User: Which surface of this TOBE domain protein from Sulfurimonas does my 90-residue minibinder cover?

Target: MSHIIAQVQEIQSVQNLNILSFTCKDIALKMMSLDLNDTITKDSQVMLTCKPTAIAIGKNIQGELSYANQLHVTIVSLEVGQLLCALKLQFKEFVLESIITTDSQKRMQLQAGDEVTALIKSSDLSIKEVL

Starting binder: GDEVVKKIIDVLKEPENEDEDAEAKEKIADVVKEYFRENGKPPESLKDADIIARIVIAEINAEFGDYEEFKKNGVDYMEGYIRALLSLYD

Structure prediction before any mutation:
Amino acid sequence: MSHIIAQVQEIQSVQNLNILSFTCKDIALKMMSLDLNDTITKDSQVMLTCKPTAIAIGKNIQGELSYANQLHVTIVSLEVGQLLCALKLQFKEFVLESIITTDSQKRMQLQAGDEVTALIKSSDLSIKEVL
Amino acid sequence: GDEVVKKIIDVLKEPENEDEDAEAKEKIADVVKEYFRENGKPPESLKDADIIARIVIAEINAEFGDYEEFKKNGVDYMEGYIRALLSLYD
Repeated sequence: MSHIIAQVQEIQSVQNLNILSFTCKDIALKMMSLDLNDTITKDSQVMLTCKPTAIAIGKNIQGELSYANQLHVTIVSLEVGQLLCALKLQFKEFVLESIITTDSQKRMQLQAGDEVTALIKSSDLSIKEVL
Repeated sequence: GDEVVKKIIDVLKEPENEDEDAEAKEKIADVVKEYFRENGKPPESLKDADIIARIVIAEINAEFGDYEEFKKNGVDYMEGYIRALLSLYD
């Protein structure tokens, strides 16, 4: 699980659907939640989490993507298996993990030191805890 | 198949400790590595086993929050859940 510390900037709710905006080191993040702890308000500090299989990698993207969270990251290291590849990514002070197929790693020629975009849907971010 | 699922469940049922994620990942990876070794897989597929263990742990933590909440569902549920996860990587 990847962890990012962020501050809640805005909460928009319709019934049980909640859309939260966060700031992390001046970078905007978005989360969609169908349940939200009522202790979470604007200016709350939270730890956000994301599954490693939910972090996609974009390189040399042309056009627009519907991913609400597009994080500029550097690949710190790779663990390349026969079928799966685990990436260690640096986002600001945070280390993230992305797991992709080895076929994708080879096709995109991903290597340590590459600057790429980590792509995370708003529905794939969660709040682990309020700090 | 079924043997791998049962061994993973055995790992997850072990006595509680404060840092179960790291220990569980190692033990689950060992179970998957032995499965690949018994089926004649090369050493590179053993890296897949390590990564699969991280996926399993991440999925459990994402769905249930921690192992204590996962275990409350009972062994039959745990086996069904783990089997479904592993079937995505067959």

Expert: Its third helix covers a hydrophobic patch formed by target Leu84, Cys85, Ala86 and Ile99. Around this lie the target's Gly81 to Leu83 loop, acidic Glu79 and Glu97, and Met1, Lys51, Pro52 and Thr53. All structures and binding effects here are computed predictions, not measurements.

User: What does the binder replacement Pro42His do?

Expert: It is predicted to weaken binding. Pro42, in a binder loop, grazes target Gln82, while histidine finds no lasting contact. Proline's rigidity may help shape that loop.

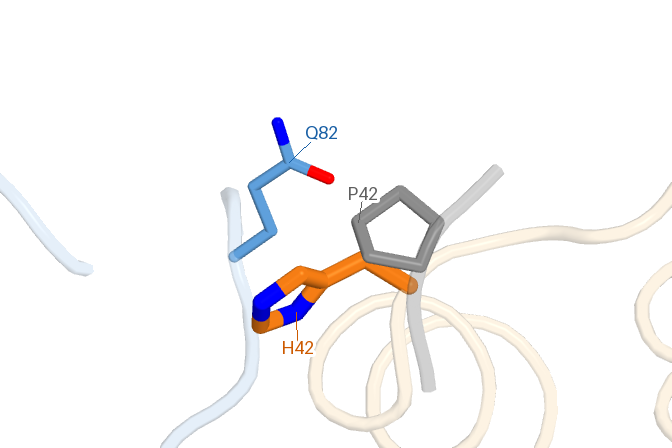
Pro42His near target Gln82, with the old side chain gray, the new one orange and target residues blue. Here and below, any dashes link polar atoms that lie close in one sampled model; the text follows the consensus of the predictions, so the two can differ.

User: And Asp48Ile, in the third helix?

Expert: It ranks far lower, with no reliable placement on the target. Binder Asp48 hydrogen-bonds to the backbone of target Gln82, Leu83 and Leu84, which isoleucine's hydrocarbon side chain cannot do.

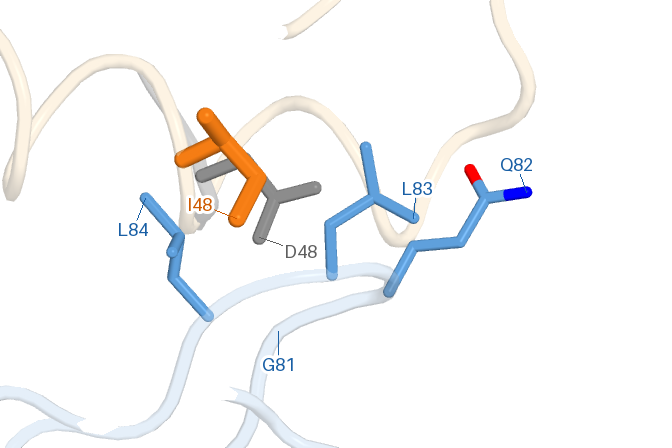
Asp48Ile overlaid on the earlier pose, beside target Gly81 to Leu84.

User: How about Ala62Asn?

Expert: Predicted affinity is about the same, so the starting design stays. Alanine touches target Lys51 and asparagine touches target Met1 instead, apparently an even trade.

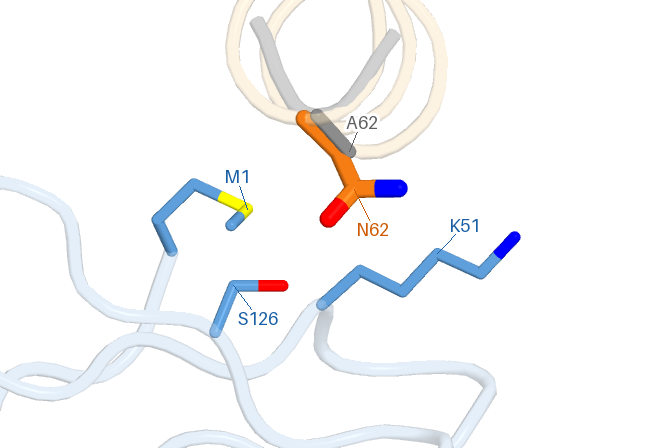
Ala62Asn with target Met1, Lys51 and Ser126.

User: What if Lys47Glu, Asp48Tyr and Ala62Lys come together?

Expert: That variant ranks far lower, and its placement is uncertain. Binder Lys47 and Ala62 originally meet target Gly81 and Lys51, respectively. Losing Asp48's hydrogen bonds could be enough, but the effects cannot be separated.

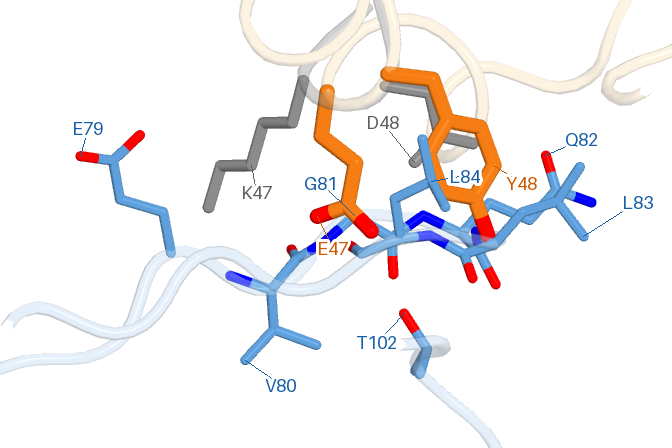
Asp48Tyr and Lys47Glu overlaid on the earlier pose, near target Glu79 to Leu84.

User: What about Glu44Tyr, Arg54Thr and Ala58Ile?

Expert: Predicted affinity is far lower, with no dependable pose. Threonine cannot reproduce binder Arg54's salt bridges to target Glu79 and Glu97. Added bulk may also matter where Glu44 skims the target loop and Ala58 meets target Met1 and Pro52.

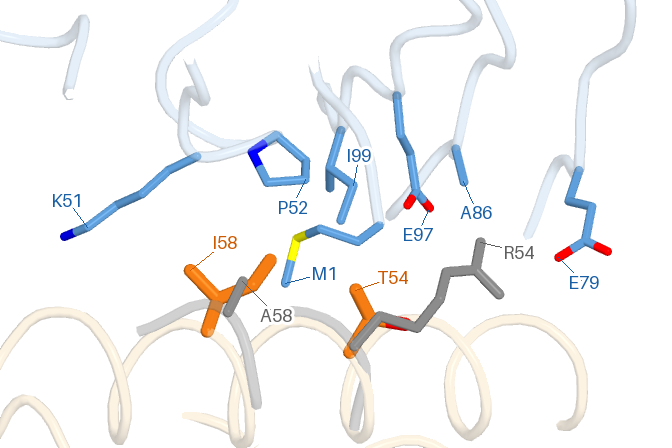
Ala58Ile and Arg54Thr with target Met1, Pro52, Glu79 and Glu97.

User: How does Asp48Gln fare?

Expert: It is predicted to weaken binding greatly, leaving the pose unresolved. Glutamine can form hydrogen bonds, but it is longer and neutral, which suggests the target loop's backbone prefers a short carboxylate.

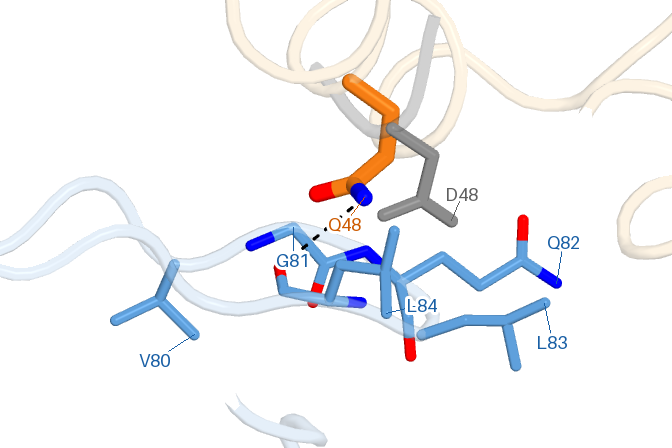
Asp48Gln beside target Val80 to Leu84.

User: And Asp48Tyr with Arg54Glu?

Expert: The pair ranks far lower and has no convincing fit. It removes the aspartate that holds the target loop and puts a negative charge where arginine pairs with target Glu79 and Glu97. Either could be costly.

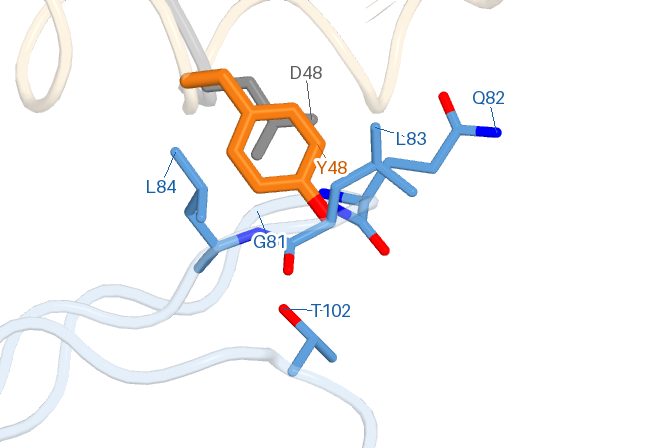
Asp48Tyr overlaid on the earlier pose, near target Gly81 to Leu84 and Thr102.

User: What happens with Arg37Ile and Ile51Leu?

Expert: Predicted affinity is far higher, making this the best design so far, and both replacements carry forward. Binder position 37, in the second helix, has no stable target contact either way. Leu51 still rests on target Leu84, Cys85 and Ala86 but leaves Ile99, while binder Tyr89 gains contact with Leu84. Leucine's different branching may seat the helix better, though this pair alone cannot assign credit.

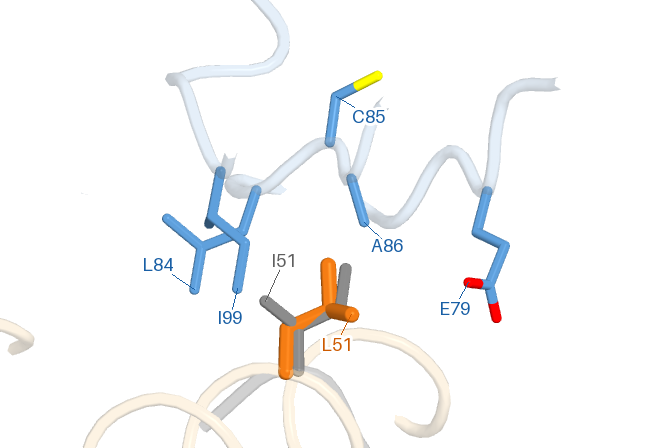
Ile51Leu with target Leu84, Cys85, Ala86 and Ile99.

User: From there, what do Glu44Leu and Asp48Ala do?

Expert: They are predicted to weaken binding sharply, and no clear pose emerges. Binder Glu44 lies against target Gln82 beforehand, but the likelier cause is that alanine cannot supply Asp48's hydrogen bonds.

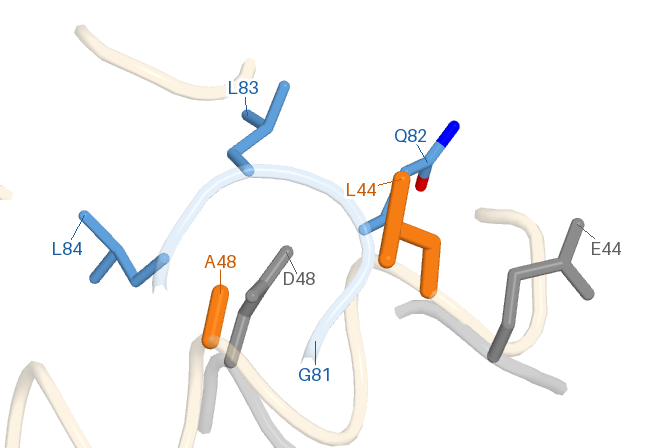
Asp48Ala and Glu44Leu overlaid on the earlier pose, beside target Gly81 to Leu84.

User: What about Leu51Ile alone?

Expert: It ranks far lower. Isoleucine regains target Ile99, and binder Arg54 settles against target Glu97, so the contacts don't explain the drop. Since Ile37 remains, the comparison shows that the earlier gain depends on Leu51.

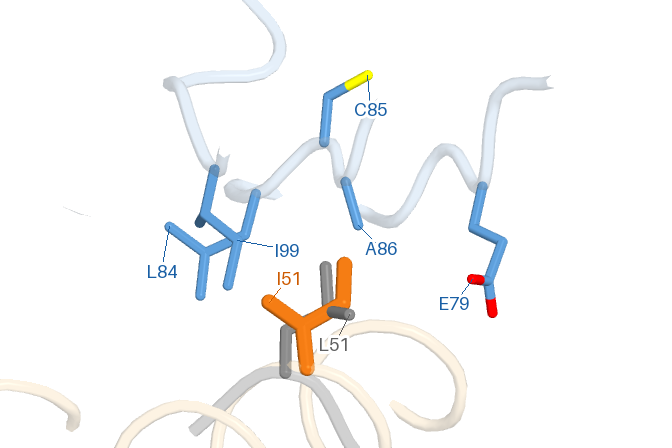
Leu51Ile with target Leu84, Cys85, Ala86 and Ile99.

User: And Glu44Met together with Leu51Ile?

Expert: Predicted affinity is again far lower, this time without a trustworthy pose. The replacements alter contacts with target Gln82 and the hydrophobic patch. Leu51Ile is already costly in this background, so methionine's share is unclear.

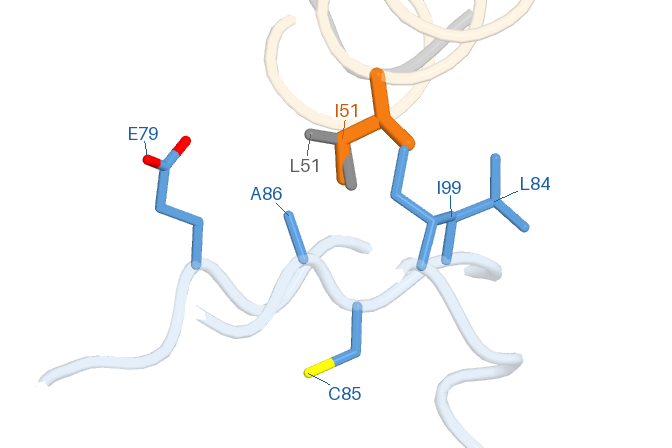
Leu51Ile near target Glu79, Leu84 to Ala86 and Ile99.

User: How do Asp48Glu, Arg54Lys and Ile55Thr fare?

Expert: They rank far lower, with the binder's position uncertain. The first two keep their charges but change their reach toward the target's loop and acidic pair. Threonine puts a smaller, polar group where Ile55 meets target Thr53 and Ile99. Any of these may contribute.

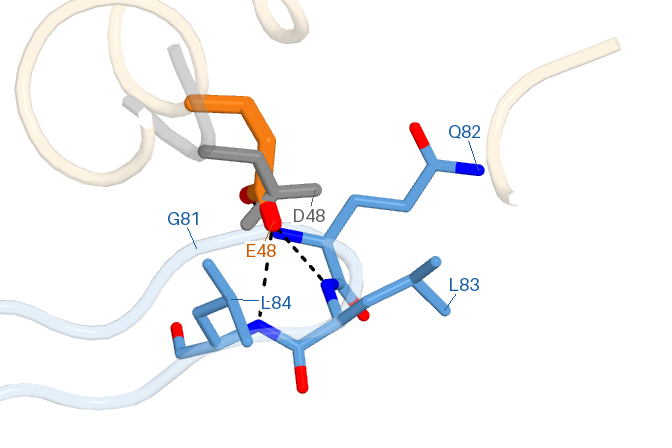
Asp48Glu beside target Gly81 to Leu84.

User: What about Lys47Arg, Leu51Arg and Tyr89Leu?

Expert: This variant is predicted to weaken binding greatly and cannot be placed reliably. In the best design so far, Lys47 forms a salt bridge with target Glu79, while Leu51 and Tyr89 touch target Leu84. Pushing a charged Arg51 into the hydrophobic patch is a plausible cause.

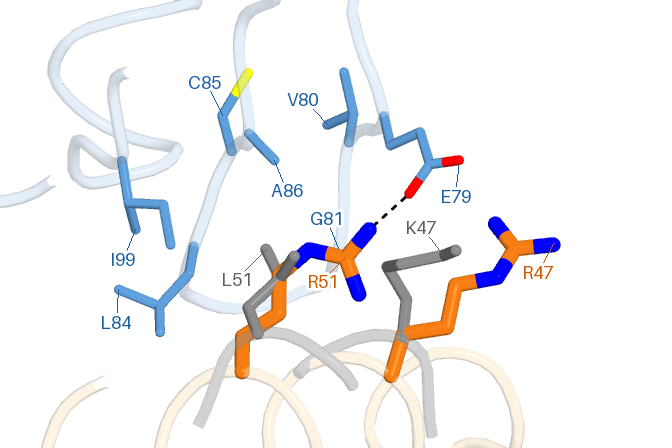
Leu51Arg and Lys47Arg with target Glu79 to Gly81 and Leu84 to Ala86.

User: And Ile55Lys with Glu59Arg?

Expert: Predicted affinity is far lower, with no settled pose. Lysine brings charge to the contact with target Thr53 and Ile99, and arginine may turn Glu59's salt bridge with target Lys51 into repulsion.

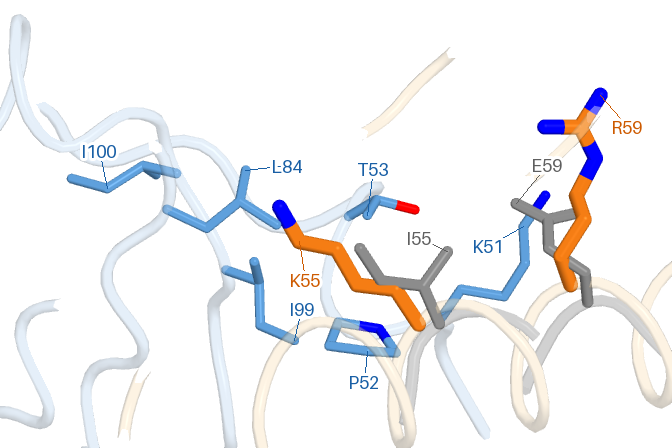
Glu59Arg and Ile55Lys overlaid on the earlier pose, near target Lys51, Thr53 and Ile99.

User: What does Ala58Phe do?

Expert: It is predicted to strengthen binding greatly and is carried forward. Alanine touches target Met1 and Pro52, whereas the ring lies against Cys50, Lys51 and Pro52, perhaps covering that edge more fully. Binder Glu18 and Glu63 gain salt bridges to target Lys128 and Lys51, respectively, and binder Pro42 meets target Gln82. Some packing by binder Asp48, Glu59 and Tyr89 is lost.

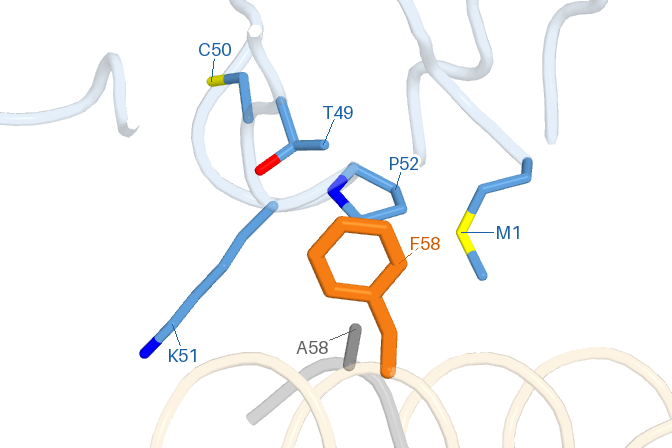
Ala58Phe with target Met1 and Thr49 to Pro52.

User: What about Lys41Leu, Leu51Ile and Phe58Ala together?

Expert: The variant ranks higher and becomes the best design so far. In the binder loop, Leu41 just brushes target Gln82, where lysine has no lasting contact. Ile51 trades target Glu79 for Ile99, Ala58 returns to target Met1 and Pro52, and binder Glu44 loses a backbone hydrogen bond to target Gln82.

Only Lys41Leu separates this sequence from the earlier Leu51Ile variant that ranks far lower, so Leu41 makes the difference in this background. Its faint contact doesn't explain why, though it might influence how the loop sits.

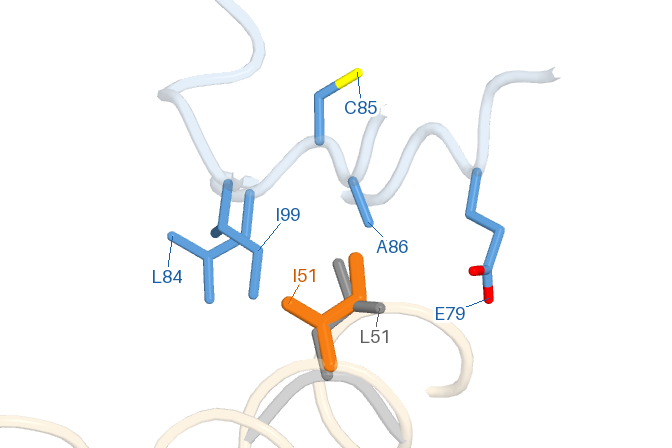
Leu51Ile among target Glu79, Leu84, Cys85, Ala86 and Ile99.

User: How does Glu69Asp compare?

Expert: It ranks about the same and is not kept. Neither side chain at this fourth-helix position holds a target contact, and the charge is unchanged.

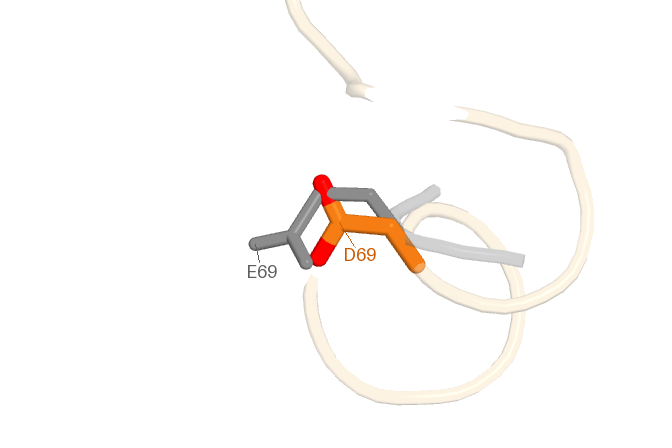
Glu69Asp, with no target residue close enough to draw.

User: And Ser45Gln with Lys47Tyr?

Expert: Predicted affinity is lower. Gln45 makes fuller contact with target Gln82 than serine does, but binder Pro42 loses its contact there. Tyr47 keeps target Glu79 and Val80 but loses Gly81. Glutamine may displace the proline, or lysine's charge may be missed beside Glu79.

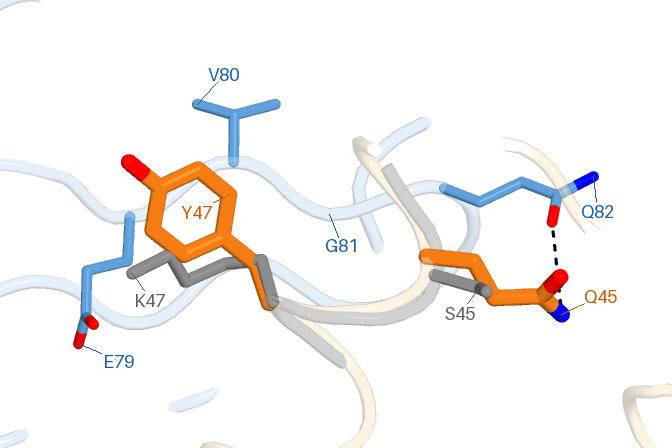
Lys47Tyr and Ser45Gln with target Glu79 to Gln82.

User: Which design ranks highest overall?

Expert: The one from the Lys41Leu, Leu51Ile and Phe58Ala variant. It differs from the start only by Arg37Ile and Lys41Leu, yet ranks far higher, with a confidently predicted interface.

Final binder: GDEVVKKIIDVLKEPENEDEDAEAKEKIADVVKEYFIENGLPPESLKDADIIARIVIAEINAEFGDYEEFKKNGVDYMEGYIRALLSLYD

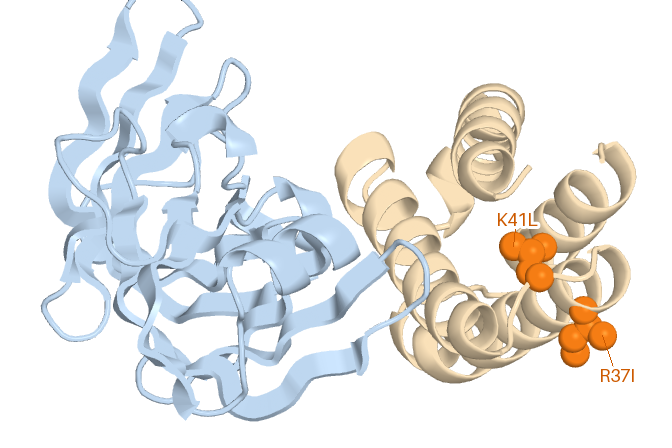
The final complex, with the target pale blue, the binder pale orange, and Arg37Ile and Lys41Leu as orange spheres.

User: So what does this target want from a binder?

Expert: The predictions favor a helix with Asp48 hydrogen-bonded to the backbone of target Gln82 to Leu84. Every variant replacing that aspartate ranks far lower, though only isoleucine and glutamine are tested alone. They also favor aliphatic side chains at binder positions 51 and 55 over the hydrophobic patch, bordered by complementary charges: Arg54 for target Glu79 and Glu97, Glu59 and Glu63 for target Lys51, and Glu18 for target Lys128.

Near the target loop, they favor binder Leu41 and Pro42. Leu51 and Phe58 each help when position 41 is lysine, but the top design has Ile51 and Ala58, and neither alternative is tested with Leu41. Judging from combined replacements, the things to avoid are charged or polar groups at binder positions 51 and 55, and reversed charges at 54 and 59.